Biochemist: The starting design is a 77-residue minibinder against triosephosphate isomerase from Bacteria candidate phyla.

Target: MNQRPLIIANWKMNPTTLKEAEHLFEVVNKGVKPIKNVEVVICPPFVFLSVFSLRSSVLKLGGQNCYWEQKGAYTGEVSPLMLKDLGCEYALVGHSERRQYFGETDEIVNKKIKSALKSRLKPILCIGEEIRDTFDSEGRPLNEMSFIVQTQLEKALNGVSAAKIRDVVIAYEPIWAISANDGLFCPPDEALKAKLFIKKILSKLYNRQTAEGVRILYGGSVNFKNAADYIKKAGMNGLLIGGASLNGSEFVKIAEKVANAGGSP

Binder: EERRLEEEERATEEQFEQQDEEYDRELEELEREIERAPPDSEEAKRLRRQIRIIIDLSIELQAEFERFRLERRARRR

Predicted complex (target, then binder):
């Protein structure tokens, strides 16, 4: 089963002015408009979402977070109903920066996933190990990917039915490779192994047919030269893009390369 | 010749499936054992290492099978 690739631009806390945000959005909108066979989602800071609502026939919107309650006395939070009202189709949940900087636990992530699904948003569940290896008392390495990813999946998806899991997108972020911005990245072969493991866990939690229907994205660093490899070689269903999404022409080139790769398995 | 190749491919696929099921059973048994072990004991540490070894083998088997499928498609061109 070959769905068109999904590409998500996580702008994070950027740009810092409305003029810059409108410019970036317009560059991407114009550049993506002629590209077929790709789904493109922009996740800007919350303060810019309303400006982009109804601005594009081709770009979709997502929230960078959402709260787990639908409404109420939660000063400063943004509910999934607010995101849905503004035309968002997706919401990022459990991004590594929220886990690392703001203490989001798998229990919190589970609540956010359920709340997003209840509001008919498609949560993008971010998972991935921060450290490649830990060490036992004798100094021997213990690989962390499978243990961490399995735990995150099991806890985050607790109580999410087979009917609902199809609306959850999974983004694999190998944080140990991304944190090495100074020279290291996750090779496509390692991303393939992680994807296969994620599929195995989903098959255990649900069944093989259901697991095959879940989109799995690569959330590490990419550029227009290597992005297609994560589709062709690693078999990813798309990308969650951070830094490169802030350069409009780079992001458009990535979308074009990925769209072409999706028709060549 | 062609019939013999098809039988070899089918046998190879069955071998991968059988080994995958064996790893799954082994992991299920080890996961039950580690739940019963004291959390910071030497027994728990030994079981955790065994689990990670079997997971790594299972992942490598799946990658190997994926490469086999790709090679099989290339031969049919």
């Amino acid at each position: 089963m070959n769905q068109r690739p999904l590409i998500i631009a996580n702008w994070k806390m950027n740009p810092t002015t409305l003029k810059e945000a409108e410019h970036l959005f317009e560059v991407v909108n114009k550049g993506v408009k002629p590209i077929k066979n790709v789904e493109v989602v922009i996740c800007p800071p919350f303060v810019f979402l309303s400006v982009f609502s109804l601005r594009s026939s081709v770009l979709k919107l997502g929230g960078q977070n959402c709260y787990w309650e639908q409404k109420g006395a939660y000063t400063g939070e943004v509910s999934p109903l607010m995101l849905k009202d503004l035309g968002c189709e997706y919401a990022l949940v459990g991004h590594s920066e929220r886990r690392q900087y703001f203490g989001e636990t798998d229990e919190i992530v589970n609540k956010k996933i359920k709340s997003a699904l209840k509001s008919r948003l498609k949560p993008i569940l971010c998972i991935g190990e921060e450290i490649r290896d830990t060490f036992d008392s004798e100094g021997r390495p213990l690989n962390e990917m499978s243990f961490i990813v399995q735990t995150q999946l099991e806890k985050a998806l607790n109580g999410v039915s087979a009917a609902k899991i199809r609306d959850v997108v999974i983004a694999y972020e190998p944080i140990w490779a991304i944190s090495a911005n100074d020279g290291l990245f996750c090779p496509p072969d390692e991303a393939l192994k992680a994807k296969l493991f994620i599929k195995k866990i989903l098959s255990k939690l649900y069944n093989r047919q259901t697991a095959e229907g879940v989109r799995i994205l690569y959330g590490g660093s990419v550029n227009f030269k290597n992005a297609a490899d994560y589709i062709k070689k690693a078999g990813m269903n798309g990308l969650l893009i951070g830094g490169a999404s802030l350069n409009g022409s780079e992001f458009v080139k990535i979308a074009e390369k990925v769209a072409n790769a999706g028709g060549s398995p | 010749e062609e019939r013999r190749l098809e039988e070899e491919e089918r046998a190879t696929e069955e071998q991968f499936e059988q080994q995958d099921e064996e790893y799954d059973r082994e992991l299920e048994e080890l996961e039950r054992e580690i739940e019963r072990a004291p959390p910071d004991s030497e027994e728990a540490k030994r079981l955790r290492r065994q689990i990670r070894i079997i997971i790594d083998l299972s992942i490598e088997l799946q990658a190997e099978f994926e490469r086999f499928r790709l090679e099989r498609r290339a031969r049919r061109r």

How does it sit?

Structural biologist: Every structure and binding outcome here comes from computation, not experiment. On the binder's first helix, Asp20 and Asp24 form salt bridges with target Lys200, and Glu31 with Lys204. Its second helix runs from target Arg140 and Leu142 to Lys193, Leu196 and Phe197. Residues numbered above 77 are always the target's. The best design so far serves as the template.

Biochemist: What about arginine 48 to phenylalanine with glutamate 60 to lysine?

Structural biologist: Arg48 grazes Phe147, and Glu60 pairs with Lys193. Predicted affinity falls sharply, and no reliable pose emerges. Lys60 may repel Lys193, though neither mutation is tested alone.

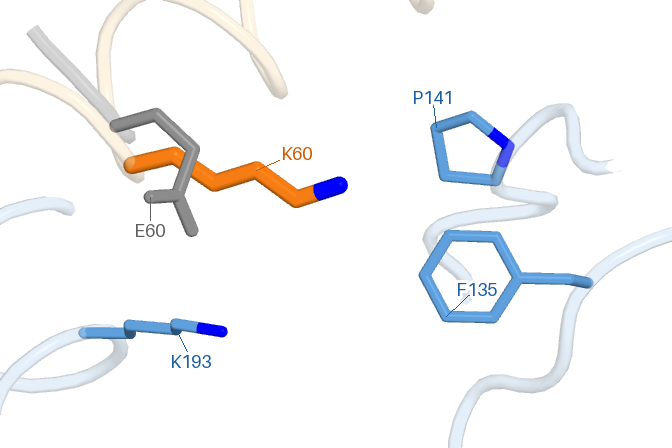
Glutamate 60 to lysine near Lys193, with the old side chain gray, the new one orange and target residues blue. Throughout, dashed lines are the polar contacts of just the one model drawn; only those that persist from model to model count as bonds in the text.

Biochemist: Aspartate 24 to tryptophan, with alanine 63 to valine?

Structural biologist: Asp24 pairs with Lys200, while Ala63 brushes Leu196. This design comes out behind in the prediction, without a dependable pose. Losing the salt bridge is a plausible cause.

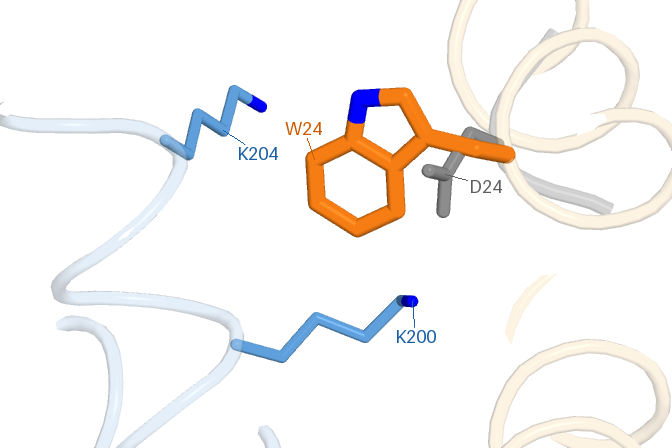
Aspartate 24 to tryptophan, beside target Lys200 and Lys204.

Biochemist: And arginines 49 and 52 both to glutamate?

Structural biologist: Arg49 pairs with Asp136 and lies against Arg140; Arg52 pairs with Glu144 and touches Leu142. Predicted binding is greatly reduced. The placement is uncertain, but acids facing two target acids would probably be repelled.

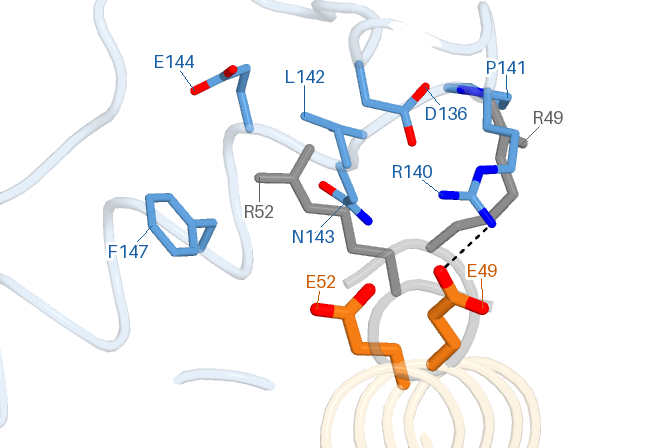
Arginines 49 and 52 to glutamate, near target Asp136, Arg140 and Glu144.

Biochemist: Suppose arginines 49 and 52 go to lysine, and phenylalanine 65 and arginine 67 to tyrosine?

Structural biologist: The first two hold those same salt bridges, Phe65 has no stable partner, and Arg67 just reaches Asp189. The combination is computed to be unfavorable. With no trustworthy pose, the cause is unclear.

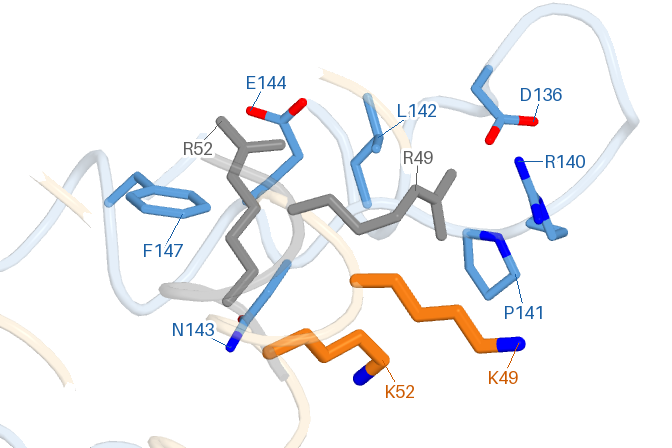
Arginines 49 and 52 to lysine, near target Asp136, Leu142 and Glu144.

Biochemist: Arginine 52 to isoleucine, with alanine 63 to asparagine?

Structural biologist: Arg52 meets Leu142 and Glu144, and Ala63 lightly touches Leu196. The pair is predicted to be strongly deleterious, leaving the pose unresolved. Isoleucine cannot pair with Glu144, which may contribute.

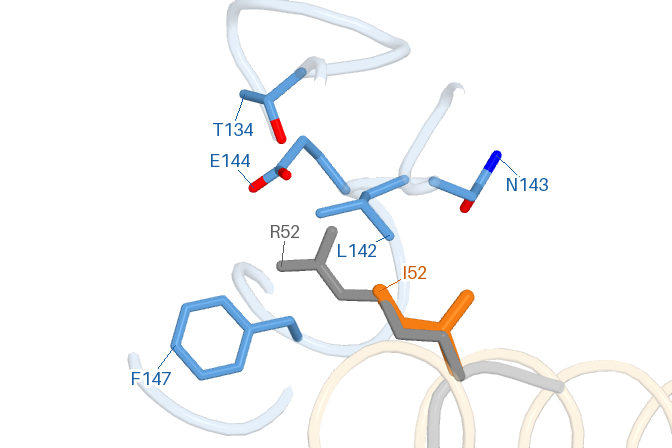
Arginine 52 to isoleucine, laid onto the template's pose near target Leu142 and Glu144.

Biochemist: How about arginine 52 to lysine and isoleucine 55 to alanine?

Structural biologist: Arg52 holds Leu142 and Glu144, while Ile55 rests on Phe197. Predicted affinity falls, and the binder finds no convincing position. This template may depend on the packing against Phe197.

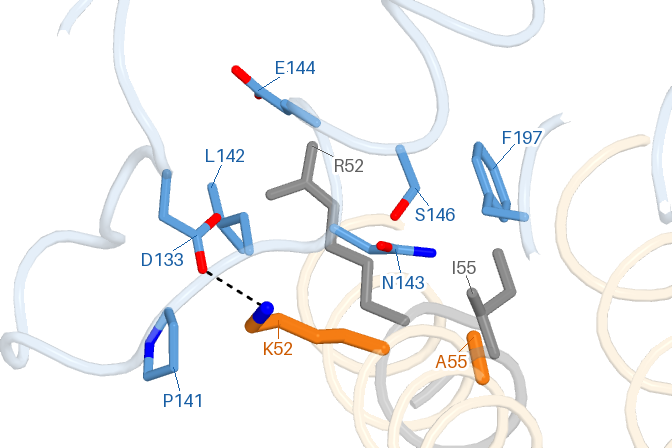
Arginine 52 to lysine and isoleucine 55 to alanine, near target Glu144 and Phe197.

Biochemist: Arginine 49 to glutamine, arginine 52 to phenylalanine, isoleucine 59 to glutamate and arginine 67 to histidine?

Structural biologist: Arg49 and Arg52 bridge to Asp136 and Glu144, Ile59 lies against Lys193 and Phe197, and Arg67 skims Asp189. The design comes out far behind in the prediction. No pose is reliable, but lost salt bridges and a charge beside nonpolar Phe197 could both hurt.

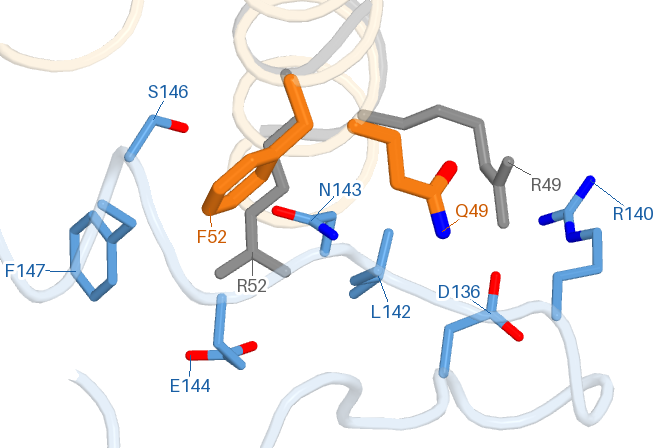
Arginine 52 to phenylalanine and arginine 49 to glutamine, laid onto the template's pose near target Asp136 and Glu144.

Biochemist: Lysine 45 to glutamate, arginine 48 to phenylalanine, arginine 52 to lysine and aspartate 56 to histidine?

Structural biologist: Lys45 and Asp56 lack steady partners, Arg48 grazes Phe147, and Arg52 meets Leu142 and Glu144. Predicted binding is improved, making this the template. Phe48 and Lys52 contact Phe147, Lys52 makes a backbone hydrogen bond with Asn143, and His56 settles against Phe135 and Pro141. Glu45 stays free. Glu66 gains Leu196, while Arg49 loses Asp136 and Ile55 loses Phe197. The added ring packing may outweigh those losses. Phe48 and Lys52 also appear in designs that fall behind, so context seems to matter.

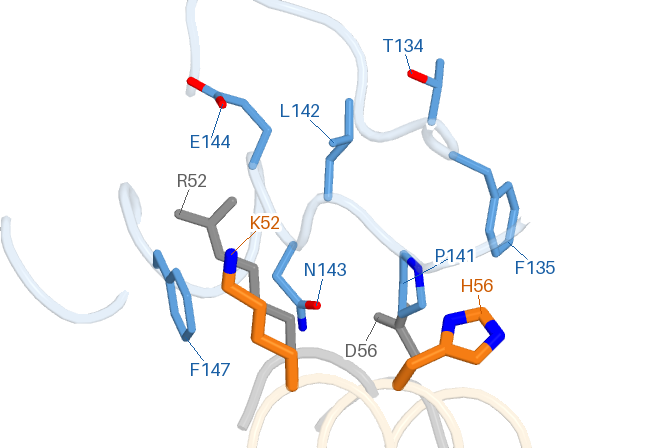
Arginine 52 to lysine and aspartate 56 to histidine, near target Phe135, Pro141 and Asn143.

Biochemist: Glutamine 62 to leucine, with arginine 77 to glutamine?

Structural biologist: Gln62 touches Leu196, and the terminal Arg77 touches Pro265. Predicted affinity rises, and both mutations are kept. Leu62 lies against Leu196 and Lys200, while Gln77 has no lasting contact. Leucine probably suits the nonpolar surface formed by Leu196 and the lysine's hydrocarbon stem.

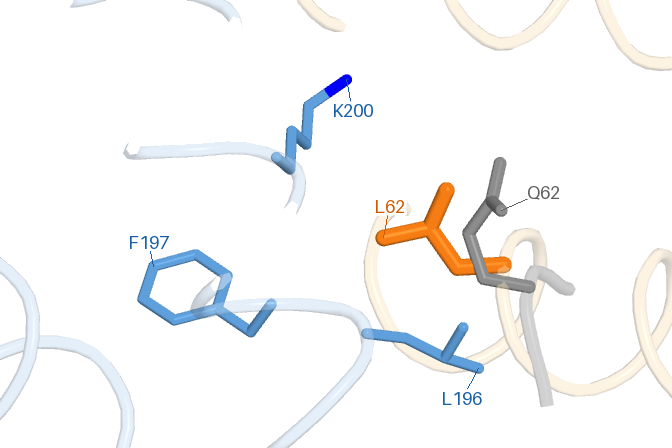
Glutamine 62 to leucine, beside target Leu196, Phe197 and Lys200.

Biochemist: Glutamine 50 to glutamate, isoleucine 53 to tyrosine, glutamate 60 to aspartate and glutamate 71 to alanine?

Structural biologist: Ile53 rests on Pro141 and Glu60 pairs with Lys193; the others have no steady contact. The set is computed to be favorable and becomes the template. Glu50 forms a salt bridge with Arg140, Tyr53 covers Arg140 and Pro141, Asp60 keeps Lys193, and Ala71 stays free. Arg49 shifts from Arg140 to Leu142, Lys52 gains Leu142 and a backbone-to-backbone hydrogen bond with Asn143, and Phe48 leaves Phe147. Giving Arg140 an acidic neighbor in place of a basic one likely helps.

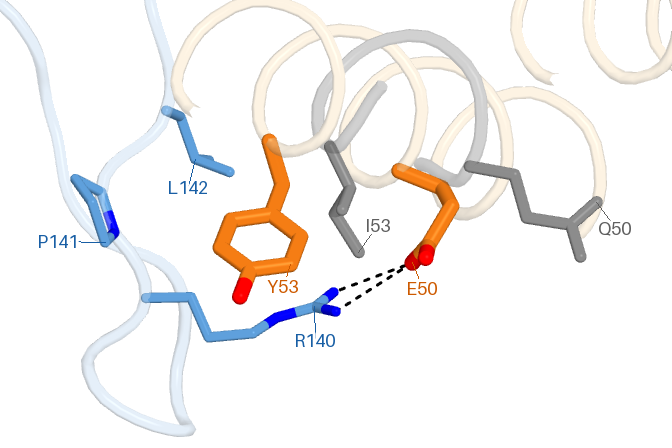
Isoleucine 53 to tyrosine and glutamine 50 to glutamate, beside target Arg140 and Pro141.

Biochemist: Arginine 3 to glutamate, with isoleucine 55 to alanine?

Structural biologist: Arg3 has no stable contact, and Ile55 now sits against Asn143 and Ser146. This design comes out ahead in the prediction and is carried forward. Glu3 stays free, Ala55 only brushes those two residues, and Lys52 packs against Asn143, although Ser58 loses a hydrogen bond to Lys200. With Ile55 already off Phe197, shrinking it may let the target loop settle closer.

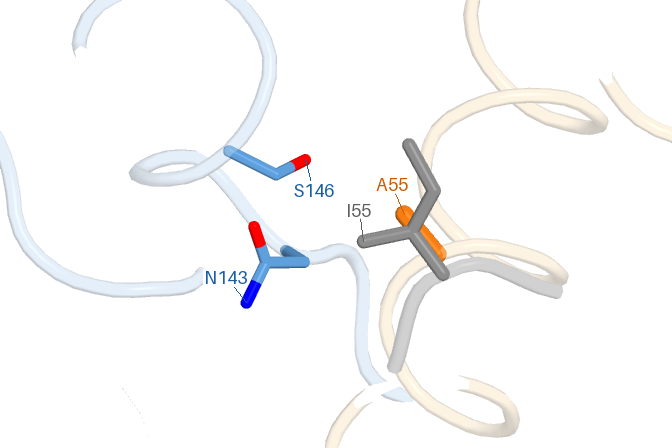
Isoleucine 55 to alanine, beside target Asn143 and Ser146.

Biochemist: Aspartate 60 to tyrosine and alanine 63 to isoleucine?

Structural biologist: Both old residues meet Lys193, Asp60 through a salt bridge. Predicted affinity falls steeply. Tyr60 finds no partner, Ile63 contacts Leu196, and Ser58 regains Lys200. Losing the acid is a likely cause, as with Lys60, though bulk at 63 may contribute.

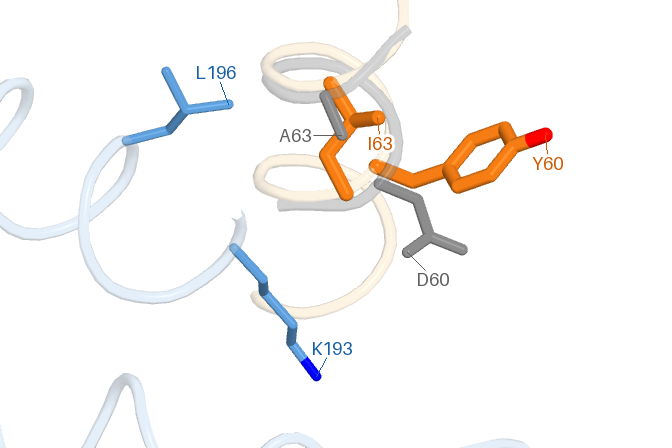
Alanine 63 to isoleucine and aspartate 60 to tyrosine, beside target Lys193 and Leu196.

Biochemist: Glutamate 50 to tryptophan, lysine 52 to alanine, alanine 55 to arginine and histidine 56 to leucine?

Structural biologist: Glu50 pairs with Arg140, Lys52 spans Leu142 to Glu144, Ala55 skims Asn143 and Ser146, and His56 touches Pro141. Together these mutations are predicted to be highly deleterious. Arg55 hydrogen-bonds to Ser146 and Gln150, Ala52 retains a backbone bond to Asn143, and Leu56 meets Pro141 and Asn143. However, Trp50 has no partner, and the bridges to Arg140 and Glu144 disappear, probably outweighing the gains.

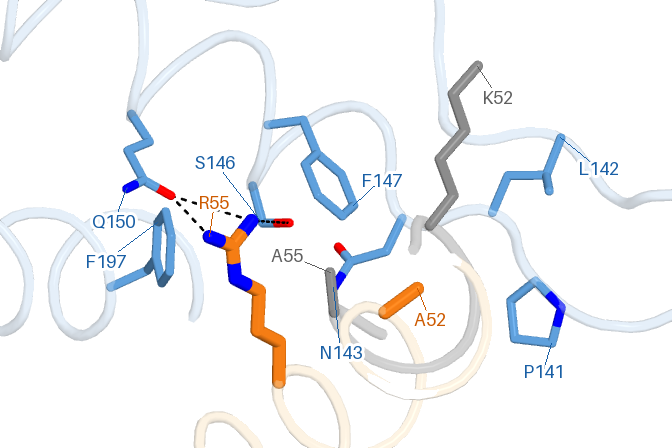
Lysine 52 to alanine and alanine 55 to arginine, near target Asn143, Ser146 and Gln150.

Biochemist: Aspartate 24 to glutamate, with leucine 62 to arginine?

Structural biologist: Asp24 bridges Lys200 and Lys204, and Leu62 covers Leu196 and Lys200. Predicted binding is much reduced. Both new residues keep only Lys200, which loses its bridge to Asp20. Arginine may disturb this positive patch while giving up nonpolar packing, but the longer acid could share the blame.

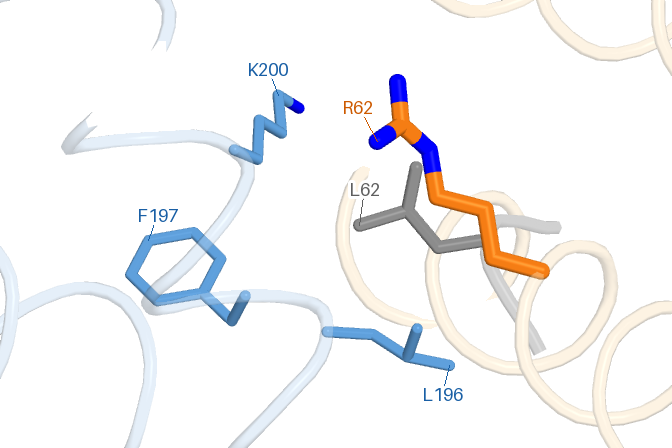
Leucine 62 to arginine, beside target Leu196, Phe197 and Lys200.

Biochemist: Which design is best overall?

Structural biologist: The template that adds Glu3 and Ala55, far ahead of the start in the prediction and with a confidently modelled interface: EEERLEEEERATEEQFEQQDEEYDRELEELEREIERAPPDSEEAERLFREIKYIAHLSIDLLAEFERFRLARRARRQ

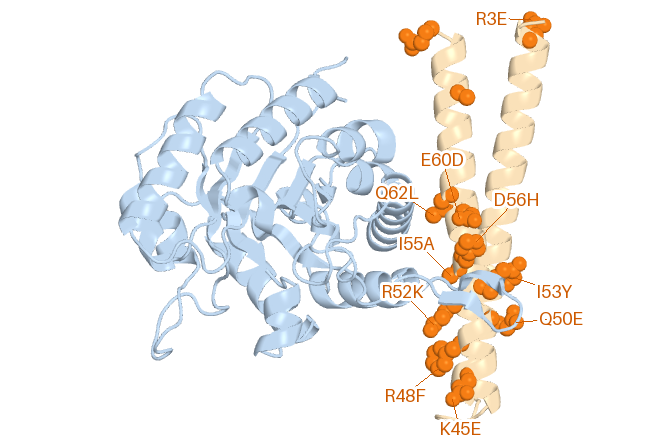
The final complex, with the target pale blue, the binder pale orange and side chains that differ from the start as orange spheres.

Biochemist: So what does this target want?

Structural biologist: The predictions favor acids facing its positive residues: binder Asp20 and Asp24 at Lys200 and Lys204, Glu50 at Arg140, and Asp60 at Lys193. They favor nonpolar Ile59 and Leu62 against Phe197 and Leu196, rings at 53 and 56 over Pro141, and Lys52 reaching Glu144, with a small residue at 55 in that setting. Since the mutations come in groups, individual roles remain inferences. The predictions argue against removing those acids, putting charge at 59 or 62, enlarging 63, or losing the positive charge at 52.